# Antibody swaps against an Aspergillus carrier domain

The target is the carrier domain of nonribosomal peptide synthetase 5 from Aspergillus fumigatus.

Target sequence: DLETDTQRVLAVIWADMLGRDLNQTPISPSDRFFELGGHSLLQIKVAQAISKRWNIRPLPLKQVIRHHSLQDLSLAIDELV

Starting antibody Fv, with heavy (HC) and light (LC) chains each numbered sequentially: VH: EVQLQESGPSLVKPSQTLSLTCSVTGDSDLDYFWSWIRKFPGNKLEYMGYINYAGSTFYHPSLKSRISITRDTSKNQHYLQLSSVTTEDTATYYCANIVEGYWGEGTLVTVSA VL: DIVLTQSPATLSVTPGDSVSLSCRASQSVRTFLHWYQQKSHESPRLLIKYASELESGIPSRFSGSGSGTDFTLSINSVETEDFGMYFCQQDKSELVTFGGGTKLEIK

All structures and outcomes here are computed by a prediction model rather than measured, so real binding may differ.

## HC F33W and HC Y50E

Q: HC F33, in CDR-H1, rests against target L41 and I44, while HC Y50, in CDR-H2, touches target S40. What happens with tryptophan and glutamate in their places?

A: By the model, this design is far less likely to bind than the start, which remains the reference. No reliable pose emerges. Extra bulk or a charge near the hydrophobic patch could be responsible.

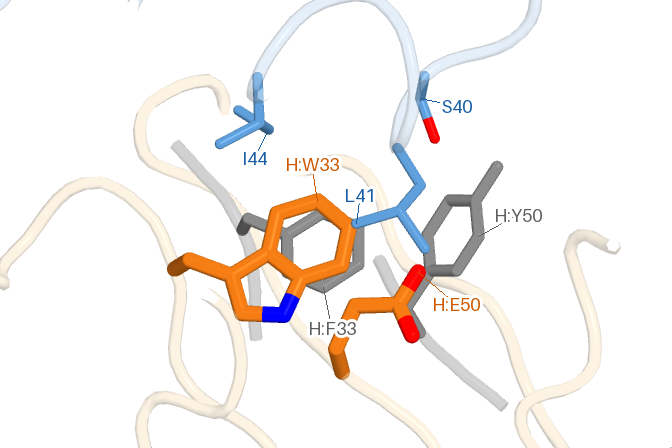
HC F33W and HC Y50E near target S40, L41 and I44, with old side chains gray, new ones orange and target residues blue. Only one of the repeated predictions is pictured each time, with dashes for its possible hydrogen bonds; the discussion ignores those that don't recur across predictions.

## HC F33L and HC Y53P

Q: Suppose HC F33, on target L41 and I44, becomes leucine, and HC Y53, touching target I65 from CDR-H2, becomes proline. How does the complex respond?

A: The pair is predicted to stabilize it, and this design becomes the reference. HC L33 keeps both contacts and adds target S40, while HC P53 meets target L61 and I65. Compact nonpolar side chains may fit these helices better, though neither swap can be credited alone.

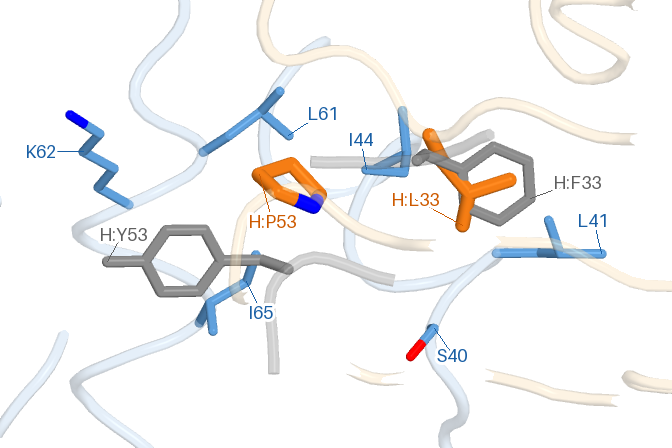
HC F33L and HC Y53P with target S40, L41, I44, L61, K62 and I65.

## HC E100L

Q: HC E100, in CDR-H3, hydrogen-bonds to target Q48. What does leucine do here?

A: It makes binding more likely, by the model, and is carried forward. HC L100 lies against target I44, Q48 and L59, while LC Y50 takes over hydrogen bonding to that glutamine. Leucine probably covers this largely nonpolar surface without the cost of pulling a charge out of water.

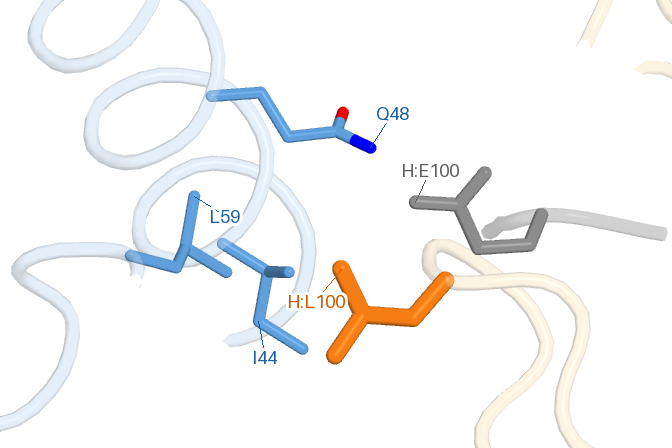
HC E100L beside target I44, Q48 and L59.

## HC V99I

Q: Next door, HC V99 touches target L41, I44 and K45. What follows when isoleucine adds one carbon?

A: The swap is predicted to destabilize the complex greatly, so the reference stands. HC I99 touches only target I44, and HC L100 loses all three of its contacts. In this setting, the extra bulk seems to disturb how the loop sits.

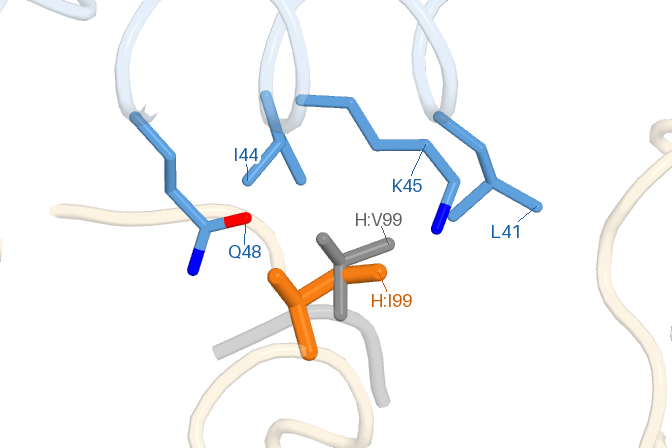
HC V99I among target L41, I44, K45 and Q48.

## LC F32N

Q: LC F32, in CDR-L1, leans on target M17. How does a small, polar asparagine compare?

A: The model makes this design much less likely to bind, and it is set aside. LC N32 hydrogen-bonds to target K45, but HC V99 loses target L41, and HC L100 loses target I44 and Q48. Here the new bond apparently cannot repay the lost packing.

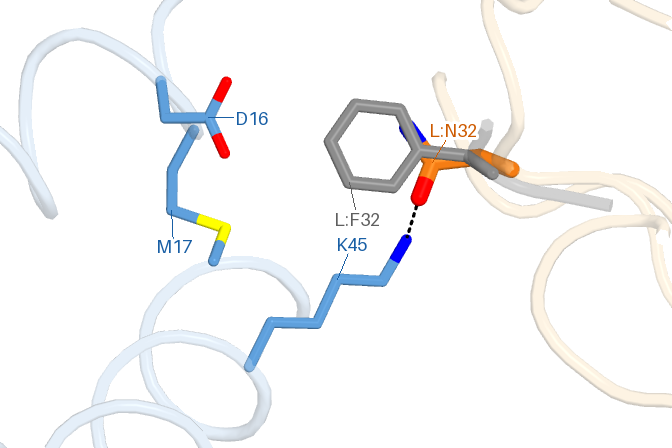
LC F32N with target D16, M17 and K45.

## HC N52D, HC P53Y and HC L100E

Q: HC N52, in CDR-H2, hydrogen-bonds to target S40, HC P53 touches target I65, and HC L100 covers target I44, Q48 and L59. What if the first becomes aspartate and the others revert to tyrosine and glutamate?

A: Together they are predicted to destabilize the complex and are dropped. HC D52 keeps its bond and HC Y53 adds one to target Q43, but HC E100 finds no lasting partner. Losing the leucine is a plausible cause, given its earlier benefit alone.

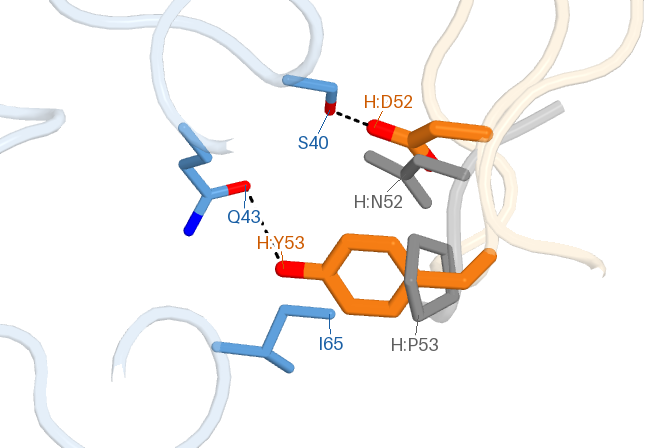
HC P53Y and HC N52D near target S40, Q43 and I65.

## LC F32L

Q: Return to LC F32, against target M17. What if leucine replaces the ring?

A: Binding becomes less likely, by the model, and the reference is unchanged. LC L32 touches target K45 instead, while LC R30 moves its backbone hydrogen bond from target D16 to M17. Two HC contacts, with target L41 and L61, also disappear. Hydrophobic character alone seems insufficient to preserve the fit.

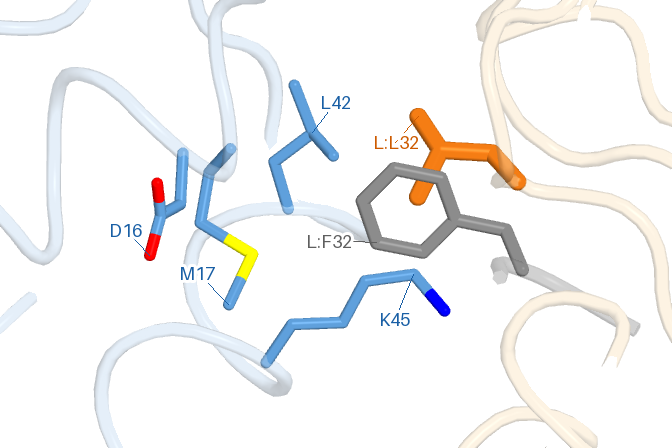
LC F32L with target D16, M17, L42 and K45.

## LC Y50R

Q: LC Y50, in CDR-L2, lies along target K45 and hydrogen-bonds to Q48. What does arginine bring?

A: Predicted stability is about the same, and the reference keeps tyrosine. LC R50 forms a salt bridge with target D16 as LC R30 loses its own. The acid changes partners, which may explain the lack of net gain.

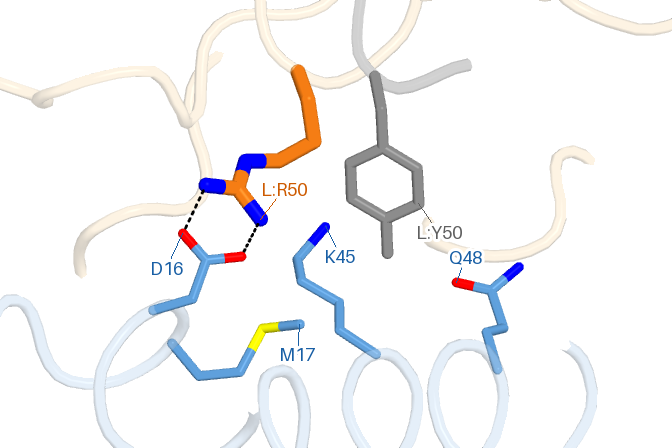
LC Y50R near target D16, M17, K45 and Q48.

## HC D31M and HC N97V

Q: HC D31, in CDR-H1, only grazes target I65, as HC N97, in CDR-H3, does target I44. What comes of making them methionine and valine?

A: This design is less likely to bind, by the model, and is not kept. HC M31 reaches target K62 and I65, while HC V97 makes no consistent contact. These contacts do not explain the decline.

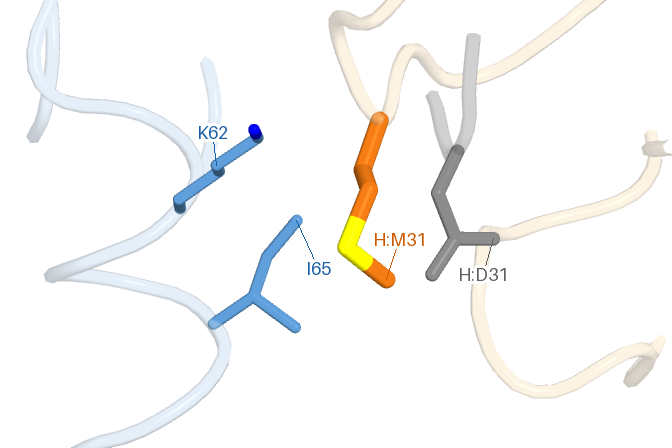
HC D31M beside target K62 and I65.

## LC R30N

Q: LC R30, in CDR-L1, meets target D16 through a salt bridge and a hydrogen bond to its backbone. How does asparagine fare?

A: A large destabilization is predicted, so arginine stays. LC N30 merely brushes target G19, and several HC contacts vanish. Short and neutral, asparagine probably lacks both the reach and the charge to hold target D16.

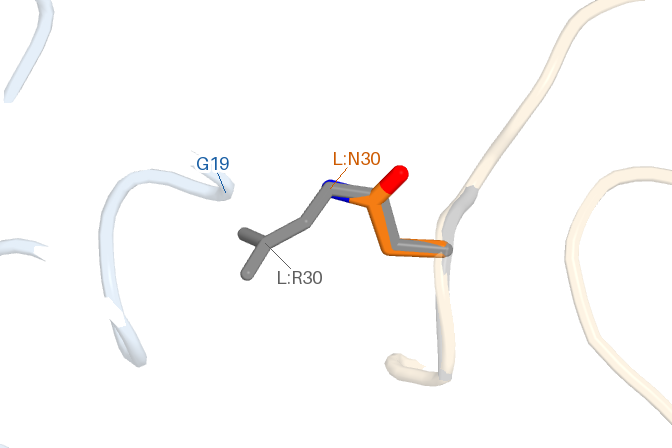
LC R30N near target G19, with the old binder laid onto the new pose.

## LC R30H

Q: And what if histidine replaces LC R30 opposite target D16?

A: Again the design is far less likely to bind, by the model, and the reference holds. LC H30 rests on target G19 without bonding to D16, and HC L100 loses its packing. Histidine is usually uncharged, so both swaps suggest a need for a long, positive side chain.

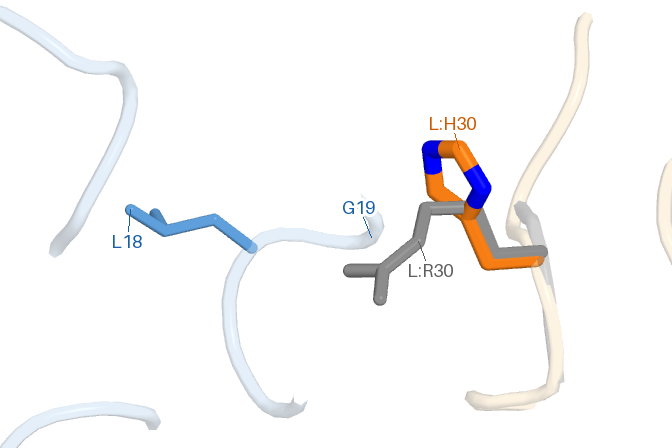
LC R30H near target L18 and G19, with the old binder overlaid on the new pose.

## HC Y50R

Q: HC Y50 now sits against target S40 and L41. What is the effect of arginine here?

A: It is predicted to destabilize the complex severely and is discarded. HC R50 hydrogen-bonds to target S40 and still touches L41, but HC N52 loses its bond to that serine, and HC L100 loses target I44. As with glutamate earlier, a charge may sit poorly beside this hydrophobic patch.

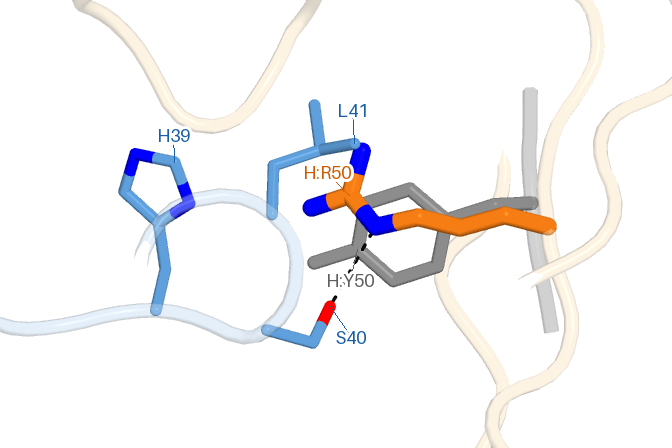
HC Y50R with target H39, S40 and L41.

## HC W34L

Q: HC W34, in CDR-H1, has no persistent contact with the target. What happens when it shrinks to leucine?

A: The model finds binding more likely, making this the reference. HC L34 also stays off the target, but nearby HC Y32 gains contacts with target K62 and I65. The effect is probably indirect, through a change in how the loop is supported.

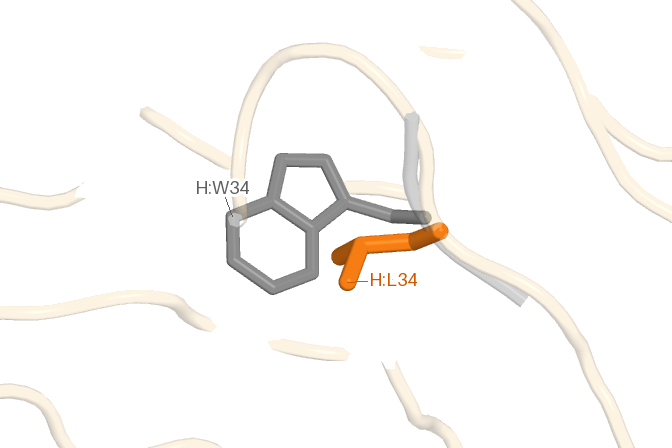
HC W34L, with no target residue close enough to draw.

## HC D31S, HC V99I and LC F32N

Q: In this reference, HC D31 has no regular target partner, HC V99 touches target L41 and I44, and LC F32 touches target M17. What do serine, isoleucine and asparagine, respectively, do together?

A: They are predicted to stabilize the complex, and all three enter the reference. HC S31 stays clear of the target, HC I99 contacts target L41, I44 and K45, and both LC N32 and the backbone of LC D91 hydrogen-bond to that lysine.

Two of these swaps were strongly unfavorable alone. Perhaps removing the LC ring lets isoleucine settle beside target K45, but HC S31 or the inherited HC L34 could also matter.

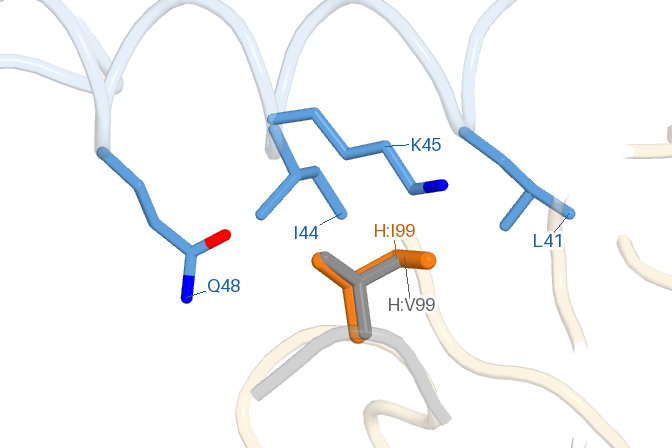
HC V99I with target L41, I44, K45 and Q48.

## HC I99D

Q: HC I99 lies against target L41, I44 and K45. What if aspartate takes its place next to the lysine?

A: Binding is far less likely, by the model, so isoleucine remains. There is no dependable pose to inspect. Burying a carboxylate against two hydrophobic side chains probably costs more than the lysine could return.

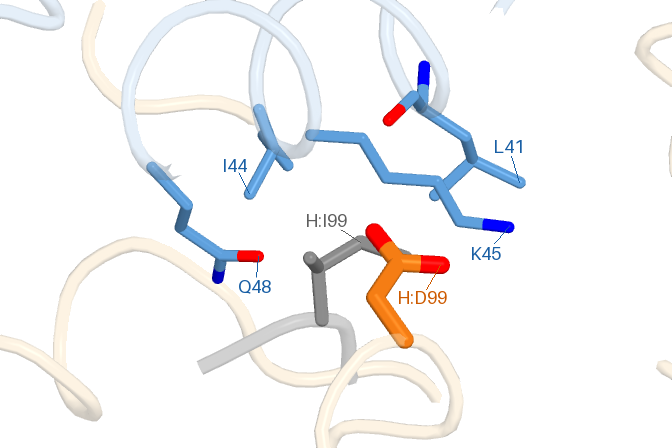
HC I99D near target L41, I44, K45 and Q48.

## HC L33F, HC P53Y and HC L100E

Q: HC L33 touches target S40 and I44, HC P53 meets target I65, and HC L100 covers target I44, Q48 and L59. How do the starting residues behave in this newer setting?

A: Restoring them is predicted to destabilize the complex greatly, and they are not kept. The pose shifts. HC F33 touches target L41 and I44, and HC Y53 spans target L61, K62 and I65, but HC E100 hardly reaches target Q48. LC hydrogen bonds to target K45 and Q48 are lost too, suggesting that local gains come at the expense of the wider fit.

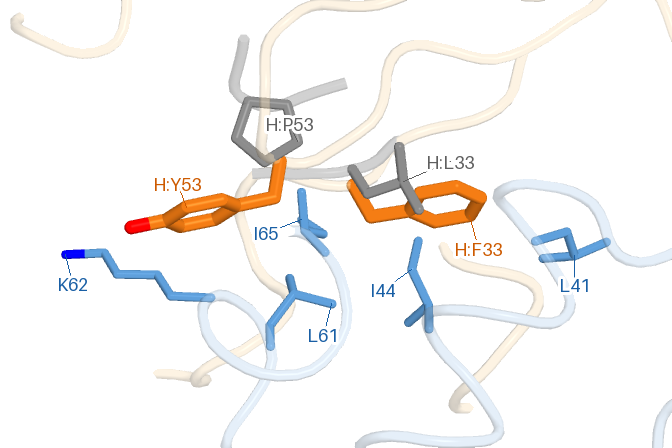
HC L33F and HC P53Y with target L41, I44, L61, K62 and I65, the old binder superimposed on the new pose.

## The resulting design

The best design overall carries HC D31S, F33L, W34L, Y53P, V99I and E100L, plus LC F32N. By the model, it is far more likely to bind than the start, and its interface is confidently predicted.

Final sequence: VH: EVQLQESGPSLVKPSQTLSLTCSVTGDSDLSYLLSWIRKFPGNKLEYMGYINPAGSTFYHPSLKSRISITRDTSKNQHYLQLSSVTTEDTATYYCANIILGYWGEGTLVTVSA VL: DIVLTQSPATLSVTPGDSVSLSCRASQSVRTNLHWYQQKSHESPRLLIKYASELESGIPSRFSGSGSGTDFTLSINSVETEDFGMYFCQQDKSELVTFGGGTKLEIK

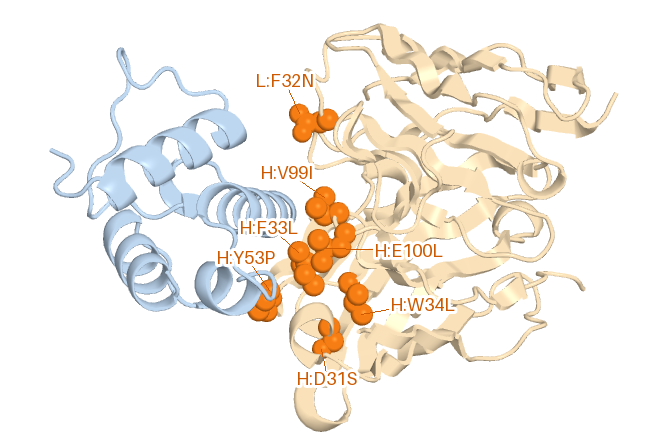
The whole final complex, target pale blue and binder pale orange, with side chains that differ from the start as orange spheres.

## What does this target want from a binder?

The predictions favor aliphatic side chains at HC 33, 99 and 100, covering the patch around target L41, I44 and L59. Alongside them, HC Y32 and HC P53 meet target I65, while HC Y50 and HC N52 give target S40 an aromatic neighbor and a hydrogen bond. Leucine at HC 34 appears to help indirectly.

On the polar side, they favor arginine at LC 30 for target D16. In the best design, target K45 pairs with the amide of LC N32 and the acid of LC D91, and target Q48 with LC Y50, though arginine is tolerated there. Salt bridges also join HC D29 to target K62 and LC E53 to target K52.

The predictions argue against charges at HC 50, 99 and 100, and against shortening LC R30. They also warn against adopting HC V99I or LC F32N in isolation, since both are favored only in a design that combines them with HC S31 and HC L34.